# Substitutions in a minibinder against TusB

The starting design is an 83-residue minibinder modelled against the sulfurtransferase complex subunit TusB from unclassified Candidatus Rokubacteria. Its first and third helices lie across a largely hydrophobic helical surface of the target, while a short strand near its C-terminus pairs with the target's last strand.

Target sequence: MTTVLHLYKGGDAGLALAAIERARAAGDQVRVALLHGATLSMLPAGVRVQRVPEDLTWEALLEQIFASDQVVTW

Starting design: SRQSIKLFLQTMIELNKLLIKRAGGKQTPAVKAAEKAVKEGEEALENDSPDIEEIAVEAGQAFAALINELTGRPIKVIWADLQ

Backbone model:
């Protein structure tokens, strides 16, 4: 099982959602961190979403990065 | 876009600063590269430097290298926003 963390700061939402859905469908554990006030709607069920720093401190984000197998930035 | 590159660089500066702090004063090549990336990144943002994309790429590379050094894990980093 692969753990994938998506860091989203306002890139191409369609491409990000497609990649997130692909990873989820493949059985990966997927998390999304929203940075700099970015928003991302229509996320599939079972995808944990947290806002930095509102829900997750920068330090806690780093711990999630350390725990991940893959990190994707958008 | 140039704005996307700037946001990426801002993110890498924040994360590299935290990694440097986590390194606890060590002066390995990975730590030095991260320190250089922070300094050059802040300067590039302040001056709106024409080579900001190259500086952003180097900051991402420094980040990935220091993560691997600190964790000993082969964490794969994919820069979709730099493509």
């Amino acid at each position: 099982m692969t753990t994938v963390l998506h860091l989203y700061k306002g890139g191409d939402a369609g491409l990000a959602l497609a990649a997130i859905e692909r990873a989820r469908a493949a059985g990966d554990q997927v998390r999304v961190a929203l940075l700099h006030g970015a928003t991302l709607s229509m996320l599939p069920a079972g995808v944990r979403v947290q806002r930095v720093p509102e829900d997750l401190t920068w330090e806690a984000l780093l711990e999630q990065i350390f725990a991940s197998d893959q990190v994707v930035t958008w | 876009s140039r704005q996307s590159i700037k946001l990426f660089l801002q993110t890498m500066i924040e994360l590299n600063k935290l990694l440097i702090k986590r390194a606890g004063g060590k002066q390995t090549p990975a730590v030095k590269a991260a320190e250089k990336a922070v300094k050059e990144g802040e300067e590039a943002l302040e001056n709106d430097s024409p080579d900001i994309e190259e500086i952003a790429v180097e900051a991402g590379q420094a980040f990935a290298a220091l993560i691997n050094e600190l964790t000993g894990r082969p964490i794969k980093v994919i820069w979709a926003d730099l493509q």

Binder T11, E14, L15 and L18 surround target W58, and binder L19, I67, T71 and I75 gather around target F66. Salt bridges link binder R22, R73 and D81 to target E63, D69 and K9, respectively.

All structures and outcomes here come from computational assessment of the interface, not from experiment. Each variant is built on and compared with the current lead, initially the starting design.

## D81->L

With D81->L, predicted binding is reduced. The aspartate forms a salt bridge with target K9, hydrogen-bonds to T73 and rests against W74, whereas leucine only grazes all three. This loop position appears to depend on polar interactions that a hydrocarbon side chain cannot supply.

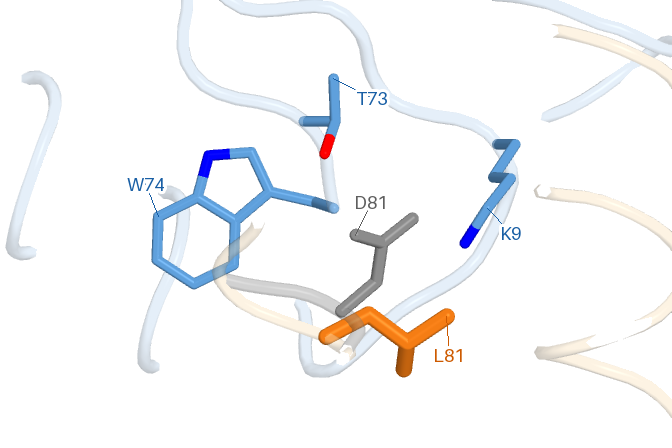
D81->L, with the old side chain in gray, the new one in orange, and target K9, T73 and W74 in blue. These views use one predicted model apiece and draw its polar contacts as dashes; the text counts only contacts that most of the models share.

## L7->K and F8->V

The variant combining L7->K and F8->V ranks lower. Both first-helix positions still meet target K9, but valine does not reach target T73, and binder D81 loses its backbone hydrogen bond there. Placing one lysine beside another may also cause repulsion.

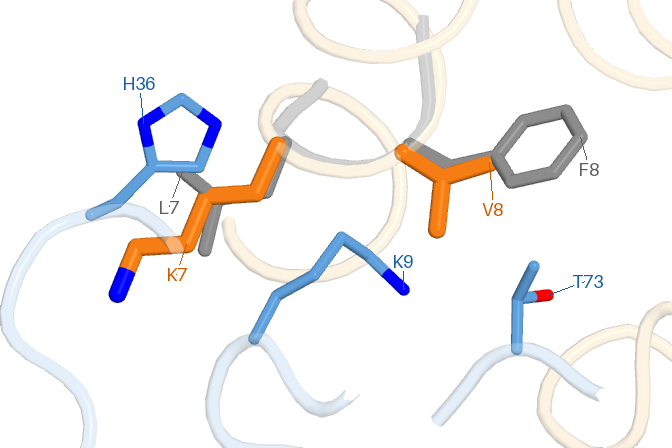
L7->K and F8->V beside target K9, H36 and T73.

## L15->F and D81->V

Together, L15->F and D81->V underperform in silico. Phenylalanine extends the first helix's contacts from target W58 and I65 to target L7 and L61. Valine keeps the backbone bond to target T73 but gives up the K9 salt bridge and the side-chain hydrogen bond, losses that may outweigh the added packing.

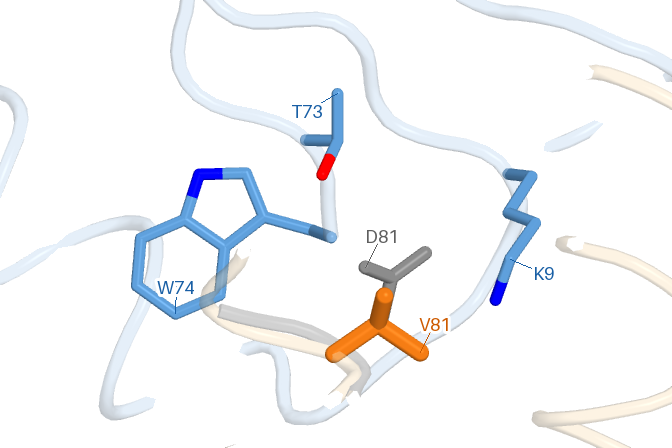
D81->V with target K9, T73 and W74.

## F8->A and A80->I

Predicted binding is essentially unchanged by F8->A with A80->I, and the pair is not retained. Isoleucine, just past the binder's strand, adds contact with target V72. Alanine loses target T73 and only brushes K9, while binder D81 loses its hydrogen bonds to T73. Gains and losses may cancel.

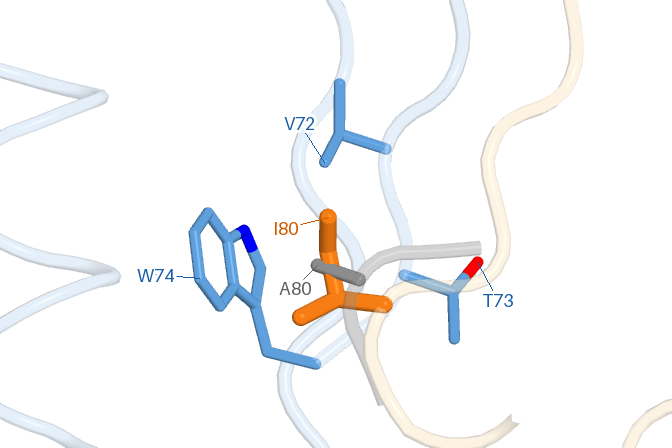
A80->I alongside target V72, T73 and W74.

## R73->A and I78->A

Combining R73->A with I78->A is predicted to be harmful. The loop arginine's salt bridge to target D69 disappears, along with its hydrogen bonds to the backbone of F66 and S68. In the binder's strand, A78 preserves backbone pairing but loses contact with target Q70. Either truncation could be responsible.

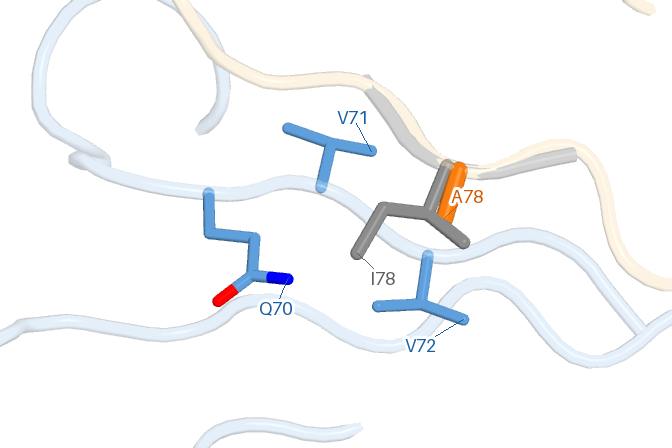
I78->A opposite target Q70, V71 and V72.

## I75->R

On its own, I75->R ranks lower. Arginine keeps the loop's contact with target F66 and adds hydrogen bonds to the backbone of I65, F66 and S68, so the contacts do not explain the decline. Partly burying a charge near binder R73 may carry a cost.

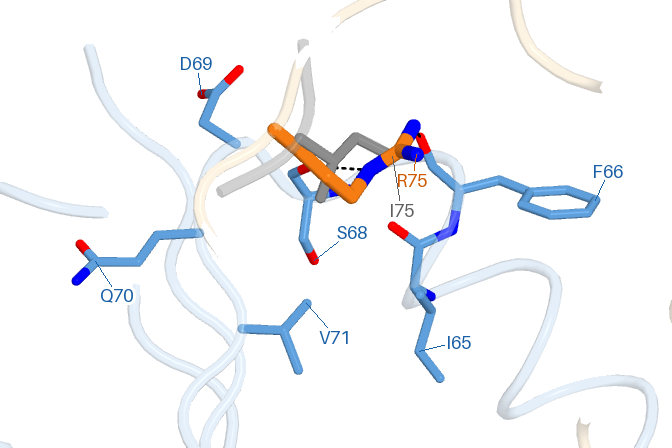
I75->R near target I65, F66, S68 and D69.

## L7->F and E14->D

The pair L7->F and E14->D is predicted to be harmless but brings no clear gain, so the starting design remains the current lead. Phenylalanine meets target K9 as leucine does. The shorter aspartate loses target W58, a loss apparently tolerated here.

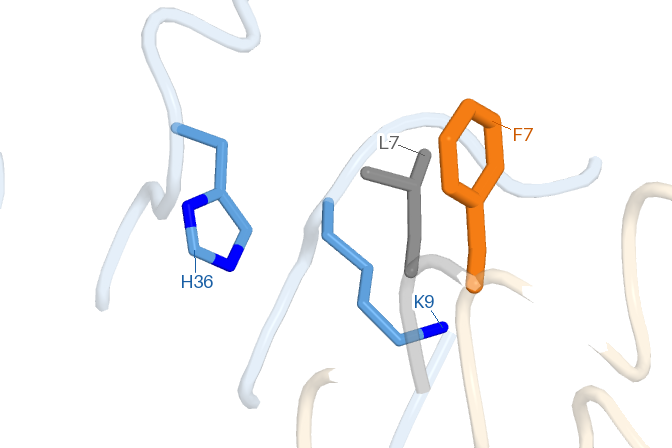
L7->F next to target K9 and H36.

## L70->Y and A80->I

Predicted binding is improved by L70->Y with A80->I, and this variant becomes the current lead. On the third helix, tyrosine lies against target F66, which leucine scarcely reaches. Isoleucine keeps alanine's contacts with target T73 and W74. Elsewhere, binder L15 and L18 gain target L62, and binder L7 gains a backbone hydrogen bond to target H36. Fuller coverage of F66 plausibly helps, although neither mutation is tested alone.

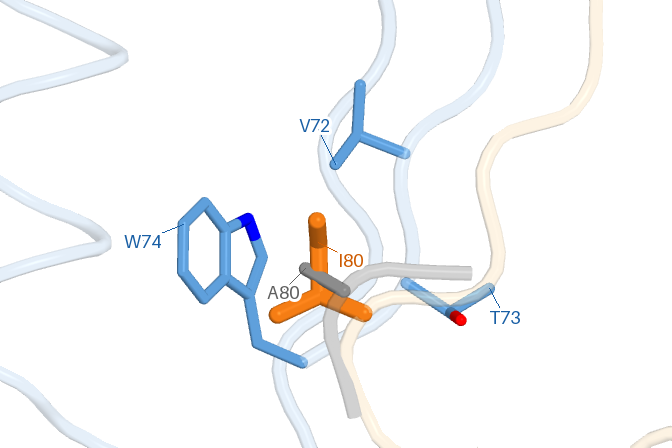
A80->I with target V72, T73 and W74.

## F8->I and D81->M

The variant carrying F8->I and D81->M ranks far lower. Methionine makes no lasting contact, forfeiting the salt bridge to target K9 and the hydrogen bonds to T73. Isoleucine also loses the phenylalanine's contact with T73. The result agrees with the earlier cost of replacing the aspartate alone.

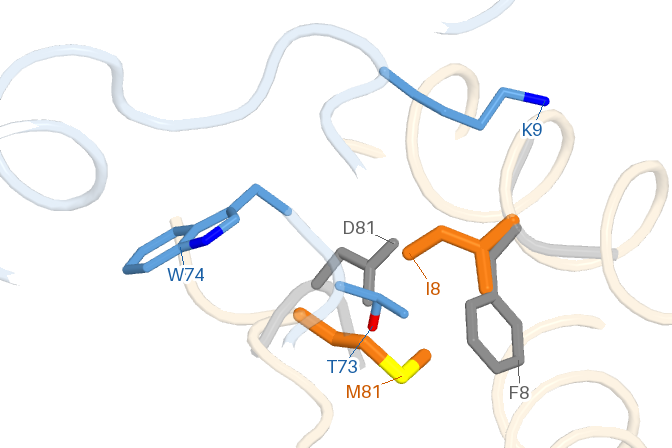
D81->M and F8->I around target K9, T73 and W74.

## W79->F

The single mutation W79->F outperforms the current lead in silico and is carried forward. Either ring at this strand position rests against target T73, and binder L15 and F63 lose contact with target L62, so the contacts offer no clear explanation. The smaller ring may simply be easier to accommodate.

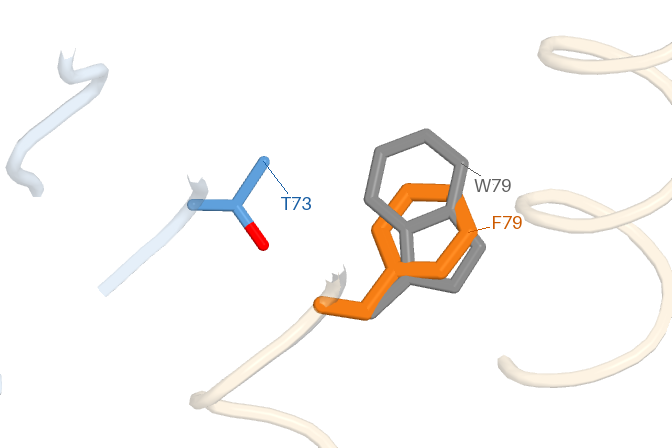
W79->F beside target T73.

## R22->K and R73->W

With R22->K and R73->W, predicted binding is greatly reduced. In the current lead, binder R22 forms salt bridges to target E59 and E63; lysine keeps only the contact with F66. Tryptophan finds no stable partner in place of the loop arginine's bonds to target F66, S68 and D69. Losing two polar attachments at once probably accounts for the drop.

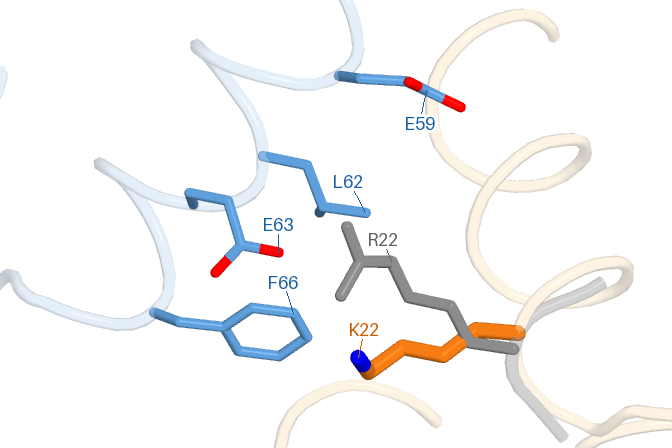
R22->K facing target E59, L62, E63 and F66.

## F8->A and T71->A

Pairing F8->A with T71->A is predicted to be helpful, and both enter the current lead. Binder A8 keeps target K9 but loses T73. On the third helix, A71 still touches target F66, and binder I67 regains contact with that ring. Smaller side chains may let the helices settle more comfortably, though their separate contributions are unresolved.

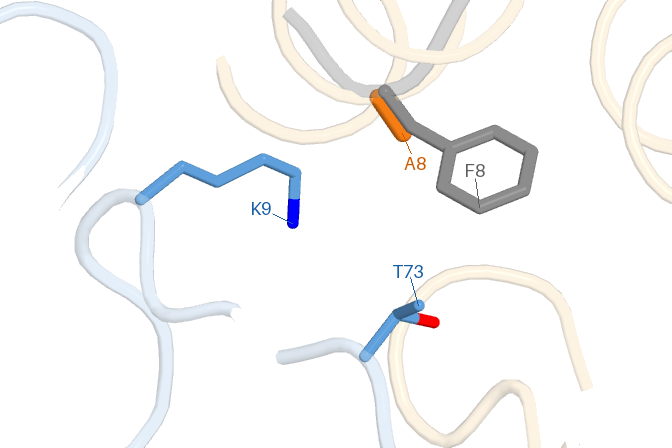
F8->A near target K9 and T73.

## L7->E and F63->Y

The combination of L7->E and F63->Y underperforms by a wide margin in silico. Glutamate stays against target K9 without forming a salt bridge and loses H36. Tyrosine loosens the third helix's contact with target I65, perhaps because its hydroxyl suits this nonpolar patch poorly. Binder T11 and A71 also lose target W58 and F66, respectively, suggesting a wider disturbance.

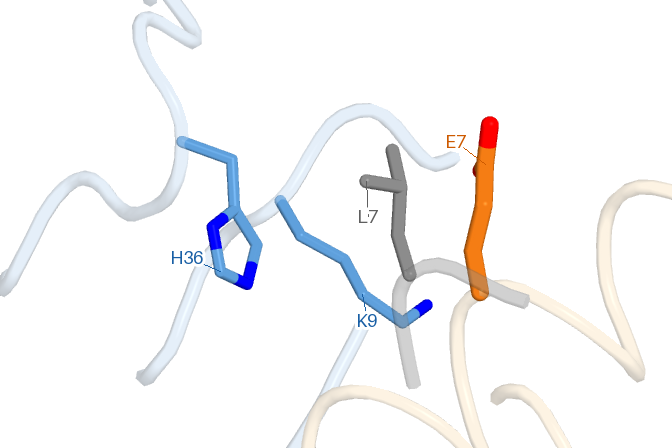
L7->E with target K9 and H36.

## E14->G and R73->W

Introducing E14->G with R73->W is predicted to be very harmful. Glycine removes a contact with target W58 and may destabilize the first helix. Tryptophan merely skims target F66 and S68, with neither the arginine's hydrogen bonds nor its salt bridge to D69.

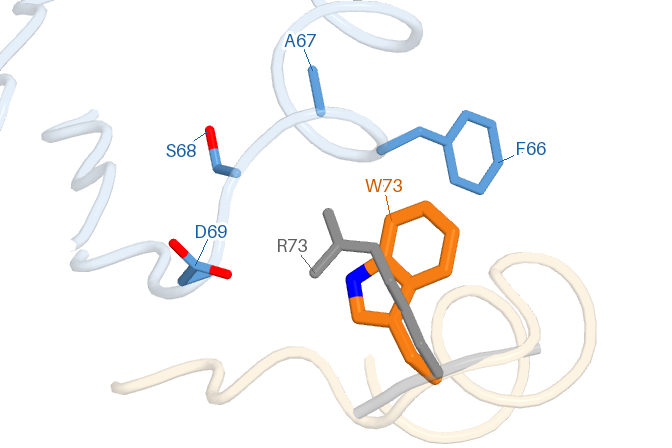
R73->W beside target F66, A67, S68 and D69.

## T11->I and E14->Q

The T11->I and E14->Q variant ranks about level with the current lead and is not adopted. Isoleucine trades threonine's hydrogen bond to target H36 for packing against H36 and K9, while keeping L35 and W58. Glutamine preserves the contact with target W58, suggesting that a charge is unnecessary there.

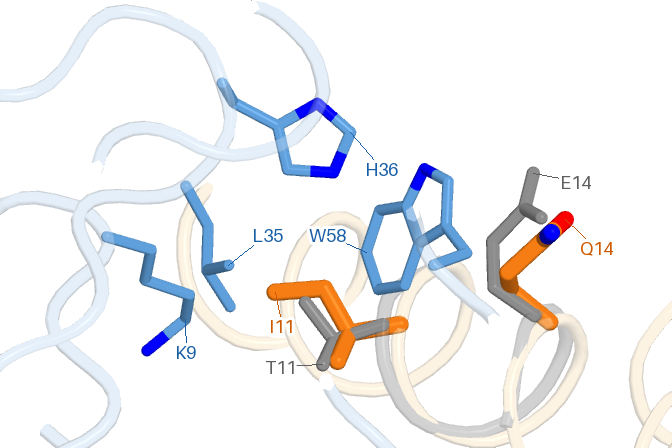
T11->I and E14->Q among target K9, L35, H36 and W58.

## A8->Q and R73->Q

Predicted binding is reduced by A8->Q with R73->Q. Binder Q8 maintains contact with target K9, but Q73 makes only glancing contact with target F66, S68 and D69. Although polar, glutamine probably lacks the reach and charge to stand in for arginine.

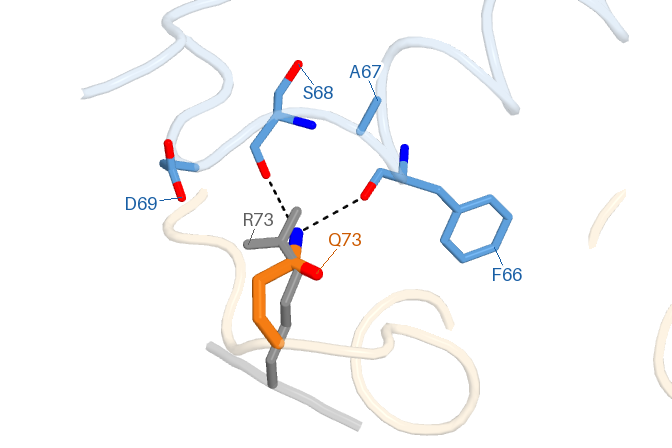
R73->Q near target F66, A67, S68 and D69.

## Q10->H and R22->Q

Q10->H with R22->Q leaves predicted binding about unchanged, and the current lead stands. Histidine makes fuller contact with target H36, while binder Q22 loses the salt bridge to target E63 and most contact with F66. Either that bridge contributes little or the histidine compensates.

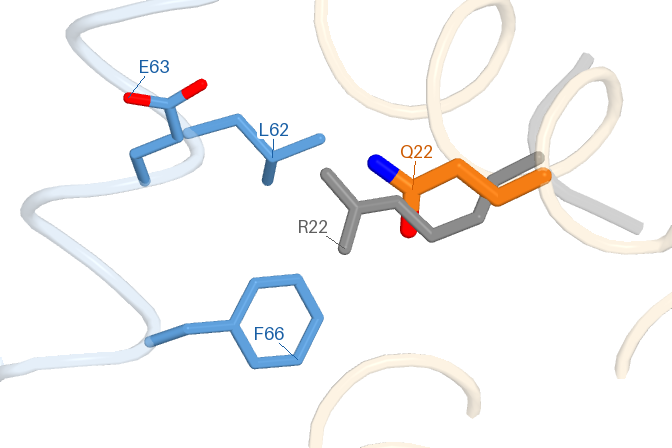
R22->Q opposite target L62, E63 and F66.

## The best design

The best design carries F8->A, L70->Y, T71->A, W79->F and A80->I. It ranks far higher than the starting design, and its interface is predicted with confidence.

Final sequence: SRQSIKLALQTMIELNKLLIKRAGGKQTPAVKAAEKAVKEGEEALENDSPDIEEIAVEAGQAFAALINEYAGRPIKVIFIDLQ

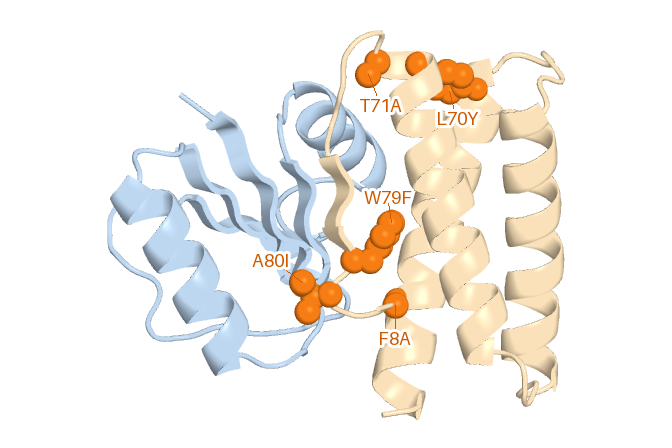
The final complex, with the target in pale blue, the binder in pale orange, and side chains that differ from the start as orange spheres.

## What TusB wants from a binder

The predictions favor a binder that covers target W58, L62, I65 and F66 with mostly hydrophobic side chains, here L15, L18, L19, F63, I67, Y70, A71 and I75. Alongside these, the backbone of binder K76, I78 and I80 pairs with the target's last strand. Phenylalanine is preferred to tryptophan at binder position 79, whereas Y70 with I80, and A8 with A71, are supported only as pairs.

Two charged loop residues appear to secure this arrangement: binder D81 facing target K9 and T73, and binder R73 facing target D69 and the nearby backbone. Every variant replacing either ranks lower, although only D81 is tested alone. Binder positions 10, 11, 14 and 22 tolerate some paired substitutions without benefit.

The predictions argue against hydrophobic residues at binder position 81, uncharged ones at 73 and arginine at 75. More tentatively, since each comes with another mutation, they disfavor a charge at 7, glycine at 14 and tyrosine at 63.